The target is a bacterial protein containing an ABM (antibiotic biosynthesis monooxygenase) domain, and the binder is a nanobody, numbered sequentially along its chain.

Target sequence: MIVVVSQAWTKPGEEHAAAYVALSAEFGACFRDHPGYRGRRLVRGVEDRTHFTHLRYFDSVADYEECTQHPDYQDHLVAMYEHLQPYESYPREFLEVVLDEEGYQG

Starting nanobody: QVQLQESGGGLVQAGGSLRLSCAASGNSVSTWFVGWYRQAPGKEREFVAGILGSSTNYADSVKGRFTISRDNAKNTVYLQMNSLKPEDTAVYYCAASEPDDFELYWGQGTQVTVSS

Predicted structure:
């Protein structure tokens, strides 16, 4: 199992953060139906409220790449760039899960 | 590394038209996000228009006046700017990113000046 880690910084103002989250939520179907998809978390900086980290879990990098070619993904992704700071991003990381321990179940 | 070169800027009267070109080299951008941003004196750089695959997006201030398009055979993205206003005066930058990477590679910019 791999995790794809993406970083994004939205423009200041809650409207931009809300748009980024909504666009992210709307294309979840592209991932959900893929047999190699294992789930995701979109997290927001506690102090820097413009900072978002997206953790997406797949069986392989190839499974991730298939999901990103979906037309609905492209429509939502192209819309995200309007809400992002143009200088605030880092490359994606492709990481292997080497320890998977059960978390708090609430 | 991808290299981006903008062209087509210049001086134009209000109501006029210009077409900007962003020629990419060093890598194909046919599957990449490519966008136009602009920066007026004393202001922050702002999004103008973007294209990814056949999907496009425009800032509200330019909708209906500007059109983004691409020619994958020439590895080039265009911004057709119609009904230009003095408020459109800025340095226009082309930017590109692999999908879902959000790290932008930038061109050097081209000046657009719209006189009243």
């Amino acid at each position: 199992m791999i995790v794809v880690v993406s970083q994004a910084w939205t423009k200041p103002g809650e409207e931009h953060a809300a748009a980024y989250v909504a666009l992210s939520a709307e294309f979840g179907a592209c991932f959900r139906d893929h047999p190699g998809y294992r789930g995701r978390r979109l997290v927001r900086g506690v102090e820097d409220r413009t900072h978002f980290t997206h953790l997406r879990y797949f069986d392989s990098v190839a499974d991730y790449e298939e999901c990103t070619q979906h037309p609905d993904y492209q429509d939502h992704l192209v819309a995200m760039y309007e809400h992002l700071q143009p200088y605030e991003s880092y490359p994606r990381e492709f990481l292997e899960v080497v320890l998977d321990e059960e978390g708090y179940q609430g | 590394q991808v290299q981006l070169q903008e062209s087509g800027g210049g001086l134009v009267q209000a109501g006029g038209s210009l077409r900007l070109s962003c020629a990419a080299s060093g890598n194909s951008v046919s599957t990449w996000f490519v966008g136009w941003y602009r920066q007026a004196p004393g202001k922050e750089r702002e999004f103008v228009a973007g294209i990814l695959g056949s999907s496009t997006n425009y800032a509200d201030s330019v909708k209906g006046r500007f059109t983004i398009s691409r020619d994958n055979a020439k590895n080039t993205v265009y911004l057709q700017m119609n009904s230009l206003k003095p408020e459109d005066t800025a340095v226009y930058y082309c930017a590109a990113s692999e999908p879902d990477d959000f790290e932008l590679y930038w061109g050097q910019g081209t000046q657009v000046t719209v006189s009243s």

The site spans the target's helical surface from Y64 to E82, the following loop from L84 to R92, and nearby strand residues such as A8 and R56. All structures and binding effects here come from a model's predictions, not from measurements.

Each step makes substitutions in the parent sequence, the best design so far, and they are carried forward only if the variant ranks higher. Target residues are marked as such; all others belong to the nanobody.

## Step 1

What does G53N/N57H, in CDR2, do to the starting design?

Result: It ranks higher and becomes the parent sequence. N53 hydrogen-bonds to target Q74, which glycine only grazed. H57 keeps asparagine's contacts with target V78 and A79 and its hydrogen bond to target E82, while resting more fully against that glutamate. Either substitution could account for the gain.

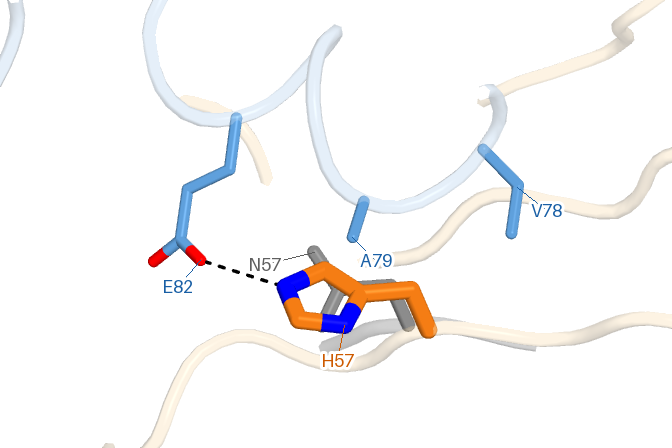
N57H beside target V78, A79 and E82, with the old side chain gray, the new one orange and target residues blue. Each close-up shows one of several predicted models, with close polar atoms joined by dashes; a bond that most other predictions lack is treated as absent in the text.

## Step 2

How does D100I, in CDR3, fare?

Result: Affinity is expected to fall. D100 forms a salt bridge with target R56 and hydrogen bonds with target S6, Y64 and Y73. Isoleucine has only a backbone hydrogen bond to target R92, and neighboring D101 loses contacts with that arginine. This polar pocket appears to need the carboxylate.

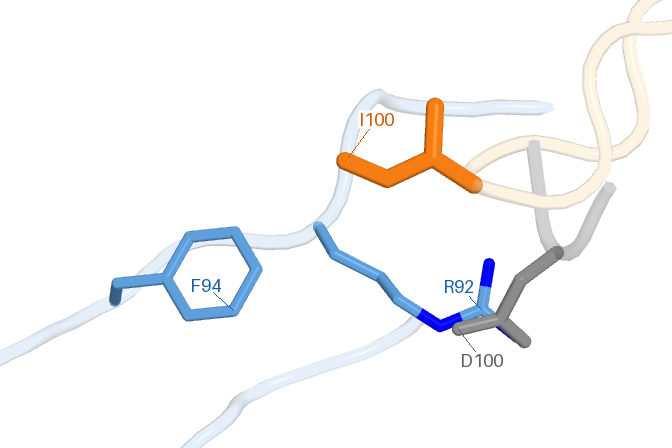
D100I near target R92 and F94, with the old binder laid onto the new pose.

## Step 3

What follows from F33L in CDR1?

Result: The variant ranks lower. Leucine still meets target V78 and Y81, as phenylalanine did, but L52 loses contact with target V78. The broader aromatic ring may fill this hydrophobic patch better.

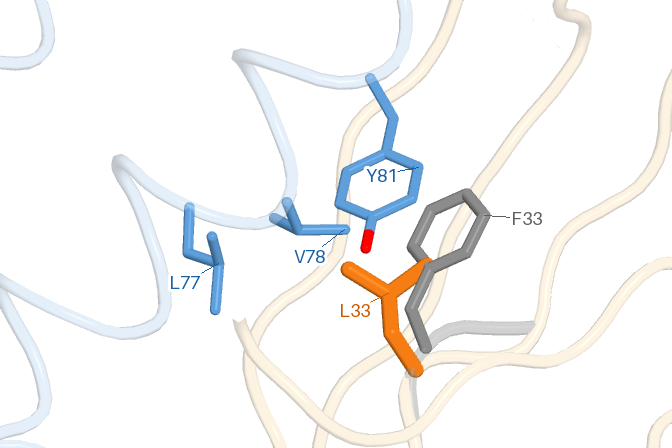
F33L with target L77, V78 and Y81.

## Step 4

What is the effect of S55L/S97R, spanning CDR2 and CDR3?

Result: The pair is expected to reduce affinity. Leucine gives up serine's hydrogen bonds to target D75. R97 adds a hydrogen bond to target Y81, which serine simply lay against, and a salt bridge to target D75, but approaches the like charge of target R92. The pose shifts, N53 leaves target Q74, and D100 nears the negative target D75. A new salt bridge does not guarantee a better interface.

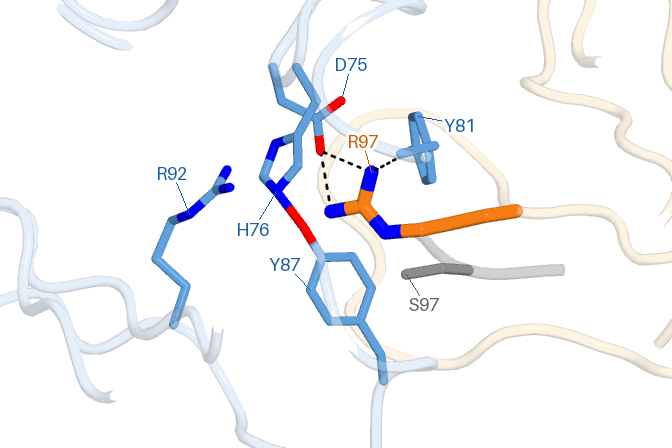
S97R among target D75, H76, Y81, Y87 and R92.

## Step 5

How does F33M/F102G, in CDR1 and CDR3, compare?

Result: It ranks below the parent sequence. Methionine retains the contacts of F33 with target V78 and Y81. F102 sits among target A8, L77, Y81 and L84, whereas glycine offers only a backbone hydrogen bond to target Y90. Emptying that hydrophobic pocket is a plausible cost, though the substitutions are not separated.

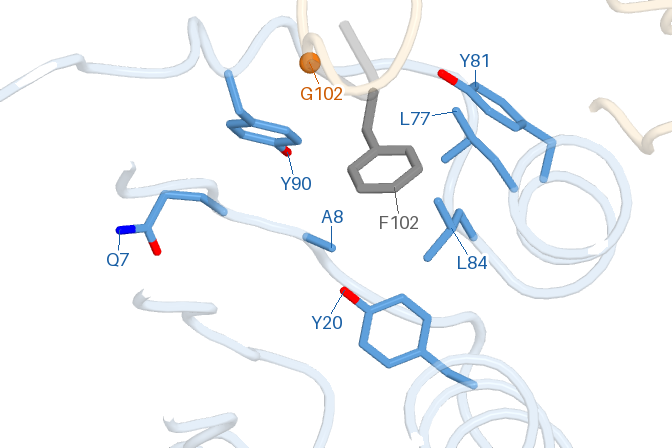
F102G with target residues including A8, L77, Y81, L84 and Y90.

## Step 6

What happens with A59V/P99L, in CDR2 and CDR3?

Result: These substitutions are expected to enhance affinity and join the parent sequence. Valine rests against target E82, which alanine scarcely reached. Proline made only glancing contacts, while L99 lies against target T68 and Q74, with a backbone hydrogen bond to target R92. D100 also settles against target Y64 and Y73. Better filling seems to outweigh the losses, including a salt bridge between D101 and target R92.

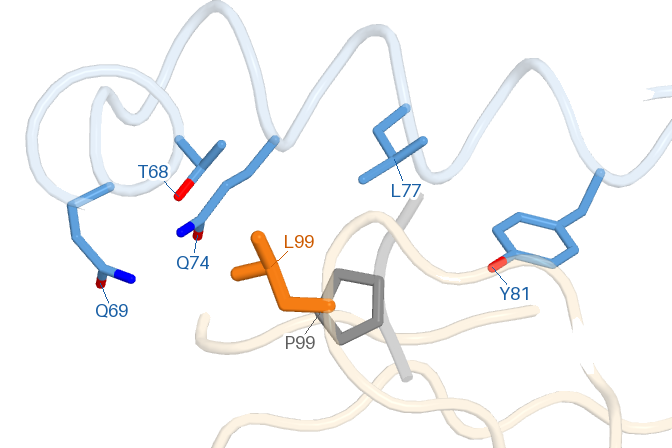
P99L with target T68, Q69, Q74, L77 and Y81.

## Step 7

Does L52A, in CDR2, change the ranking?

Result: It ranks about the same, so L52 stays. Alanine keeps contact with target Q74 and V78 but cannot reach target L77. N53 trades its hydrogen bond to target Q74 for bonds to target D75 and the backbone of target P71, which may compensate.

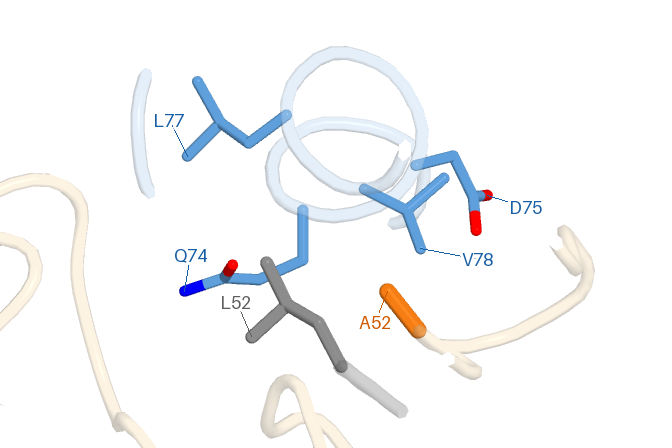
L52A with target Q74, D75, L77 and V78.

## Step 8

What comes of L52K/T56H in CDR2?

Result: Predicted affinity drops. Lysine touches target Q74 and L77 but loses leucine's contact with target V78, and N53 loses its hydrogen bond to target Q74. Position 56 remains peripheral. Since alanine is tolerated at 52, a charge beside hydrophobic residues is a likelier problem than losing leucine, though T56H may contribute.

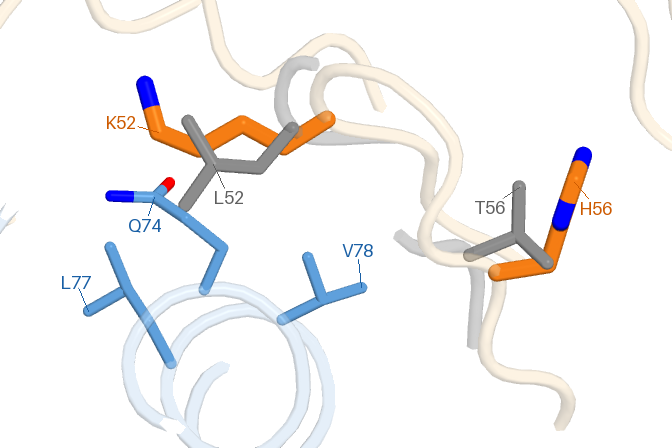
L52K/T56H near target Q74, L77 and V78.

## Step 9

Where does S55D/L104F, in CDR2 and CDR3, rank?

Result: Far lower than the parent sequence. Aspartate replaces serine's hydrogen bonds to target D75 with a clash of negative charges. F104 keeps leucine's contact with target P86 and adds target Y81 and Y87, but L99 loses contacts with target T68 and R92. Repulsion is a likely cause, without clearing L104F.

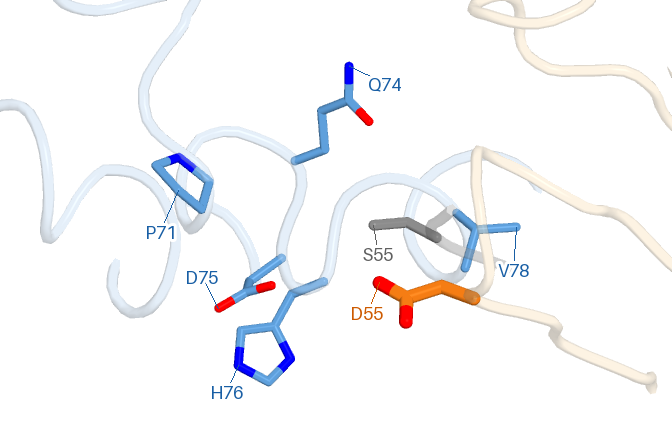
S55D with target P71, Q74, D75, H76 and V78.

## Step 10

What does H57Y/L104R, in CDR2 and CDR3, do?

Result: It ranks much lower, and the model cannot place the nanobody reliably. In the parent sequence, H57 hydrogen-bonds to target E82 and L104 lies against target P86. Extra bulk or charge could disturb either site, but there are no dependable new contacts to interpret.

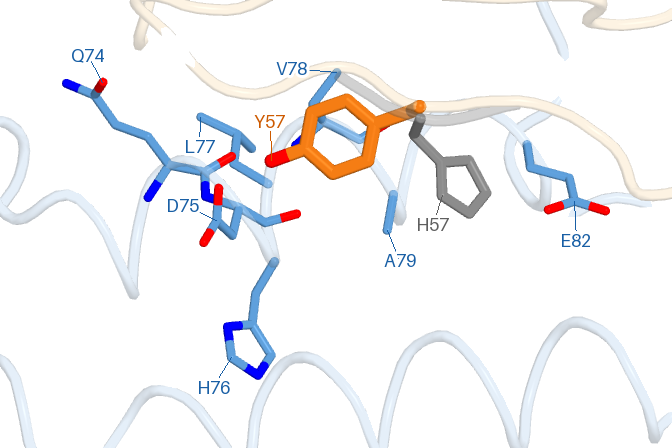
H57Y near target V78, A79 and E82, with the variant laid onto the earlier design's pose.

## Step 11

How does G50N/Y58F, in CDR2, turn out?

Result: A large reduction in affinity is expected. Asparagine presses against target V78, which glycine only brushed, and hydrogen-bonds to its backbone. Meanwhile L52 loses target L77 and V78, and L99 loses target Q74. Position 58 hardly meets target E82 with either ring, so crowding at 50 is the likelier explanation.

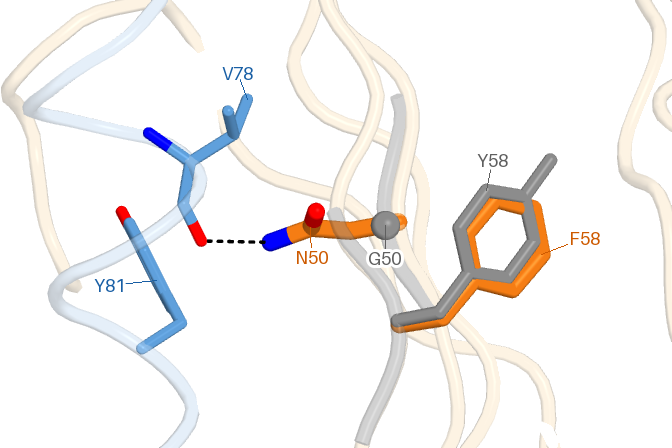
G50N/Y58F with target V78 and Y81.

## Step 12

What about G50V/S97M, in CDR2 and CDR3?

Result: This variant falls far down the ranking, with no trustworthy binding pose. G50 and S97 only skim target V78 and Y81, respectively. Both may occupy tight spaces, which would fit steps 4 and 11, although neither position is changed alone.

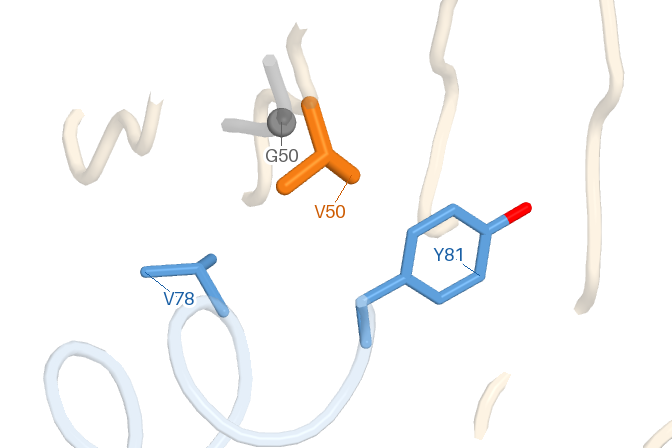
G50V beside target V78 and Y81.

## Step 13

What does H57Y do by itself?

Result: It ranks lower. Tyrosine preserves histidine's contacts with target V78, A79 and E82, but L52 loses target V78 and F102 loses target A8. The larger ring may unsettle the fit elsewhere. The drop is milder than in step 10, suggesting that L104R adds to the cost there.

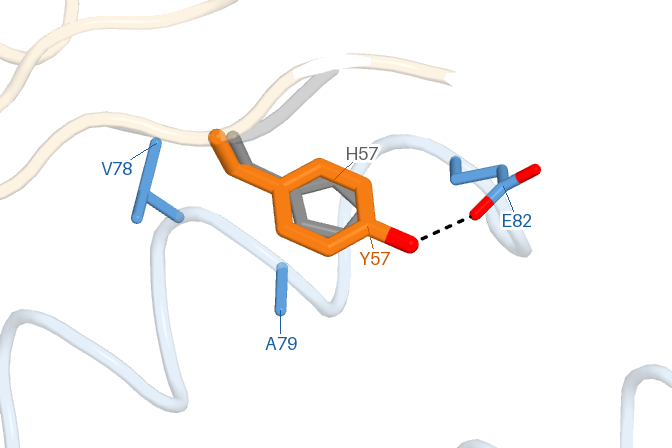
H57Y with target V78, A79 and E82.

## Step 14

How does D100S/D101E, in CDR3, perform?

Result: It is expected to reduce affinity. Serine loses the salt bridge to target R56 and the hydrogen bonds to target Y64 and Y73. E101 keeps its charge but makes only faint contact with target R92, where aspartate sat closely. As in step 2, losing the carboxylate at 100 could be explanation enough.

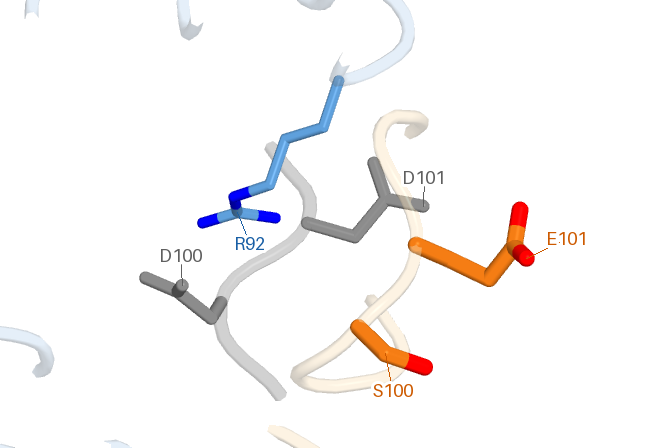
D100S/D101E near target R92, with the old binder laid onto the new pose.

## Step 15

What is the outcome of V59I in CDR2?

Result: The ranking is essentially unchanged, and V59 is retained. Both branched side chains rest against target E82. D101 gains a salt bridge to target R92 while L99 loses target Q74, with no clear net benefit.

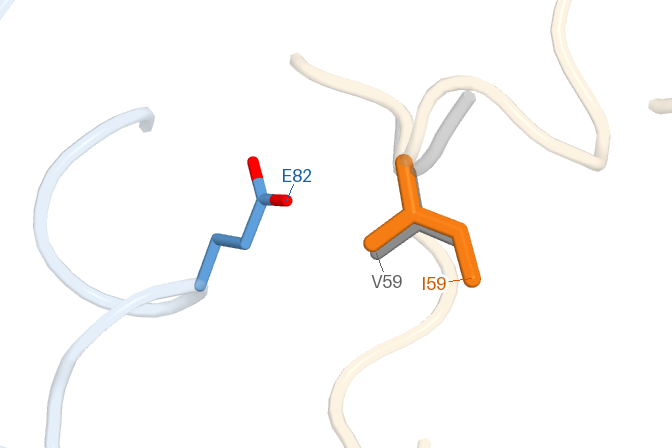
V59I beside target E82.

## Step 16

How does T31N, in CDR1, affect the design?

Result: It ranks higher and enters the parent sequence. Threonine has no consistent contact with the target, and asparagine only just reaches target Q69. So slight a contact does not explain the gain.

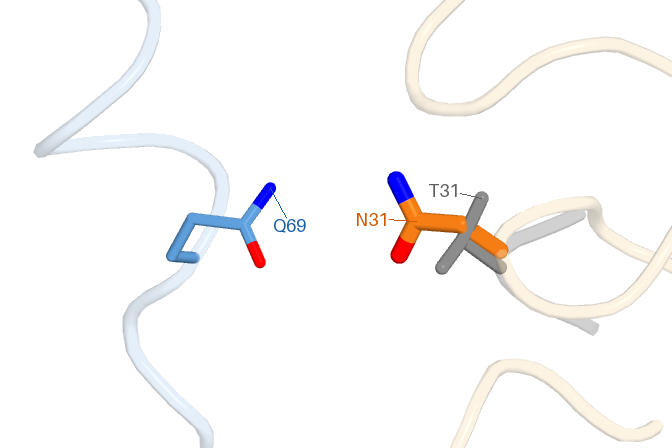
T31N near target Q69.

## Step 17

What results from S55L/H57K in CDR2?

Result: Predicted affinity falls sharply. Leucine remains against target Q74 and D75 but cannot form serine's hydrogen bonds. Lysine turns histidine's hydrogen bond to target E82 into a salt bridge, while Y37 loses target P86 and L99 loses target Q74. Every variant lacking S55 ranks lower, which suggests its hydroxyl matters, though each carries another substitution.

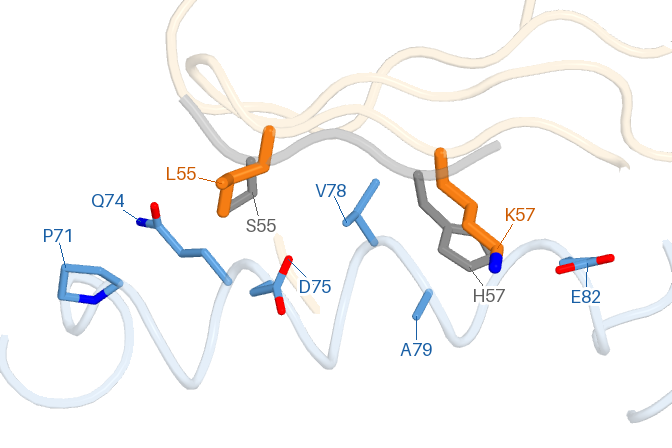
S55L/H57K with target P71, Q74, D75, V78, A79 and E82.

## Step 18

How does H57Y fare with N31 in place?

Result: It again ranks lower. Tyrosine maintains the local contacts, including the hydrogen bond to target E82, but F102 once more loses target A8, and D100 loses its backbone bond to target R92. The repeat supports a better overall fit for histidine.

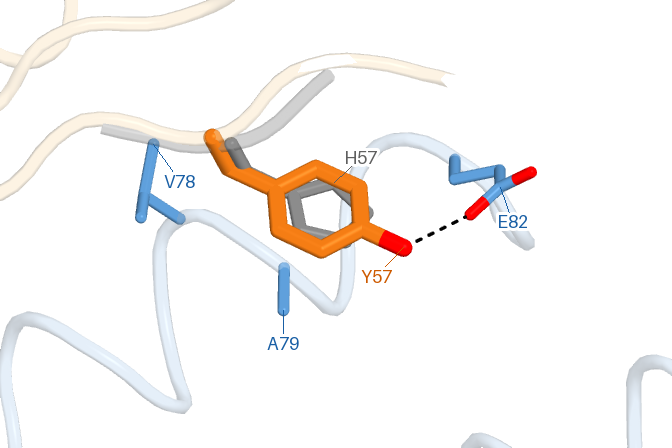
H57Y alongside target V78, A79 and E82.

## Step 19

What does I51L/D101K, in CDR2 and CDR3, bring?

Result: Expected affinity declines, so the parent sequence stands. Position 51 stays at the fringe of target V78. D101 hydrogen-bonds with target Y81 and the backbone of target R92, whereas lysine makes no lasting contact. L99 also loses target T68 and Q74. A positive charge is probably ill suited beside the target's arginine.

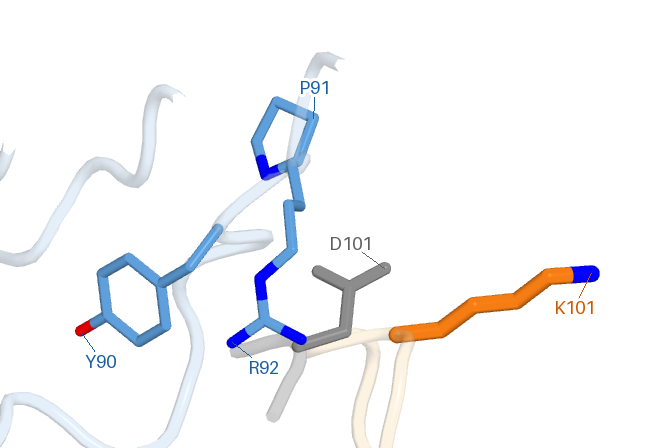
D101K near target Y90, P91 and R92.

## The resulting design

The best design carries T31N/G53N/N57H/A59V/P99L. It ranks far higher than the start, and its interface is predicted with confidence.

Final nanobody: QVQLQESGGGLVQAGGSLRLSCAASGNSVSNWFVGWYRQAPGKEREFVAGILNSSTHYVDSVKGRFTISRDNAKNTVYLQMNSLKPEDTAVYYCAASELDDFELYWGQGTQVTVSS

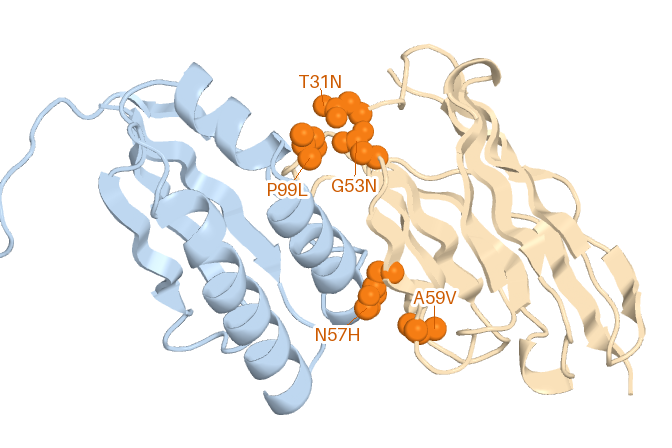
The final complex, with the target pale blue, the nanobody pale orange and side chains that differ from the start as orange spheres.

## What this target wants

In CDR3, the predictions favor aspartate at 100 for target R56, Y64 and Y73, with acidic E98 and D101 beside target R92. They also favor hydrophobic cover: F102 among target A8, L77, Y81 and L84, F33 over target V78 and Y81, and L99 against target T68 and Q74. Y37, L104 and W106 meet target P86, though the two aromatics are untested.

Along the target helix, the favored CDR2 residues are polar and modest in size: N53 for target Q74, S55 for target D75 and H57 for target E82. Position 59 accepts valine or isoleucine, and 52 accepts leucine or alanine. N31 is favored for reasons that remain unclear.

Single substitutions argue against isoleucine at 100, leucine at 33 and tyrosine at 57. Paired substitutions caution, less conclusively, against enlarging 50 or 97, replacing S55, stripping the ring from 102, or placing positive charge at 52, 101 or 104.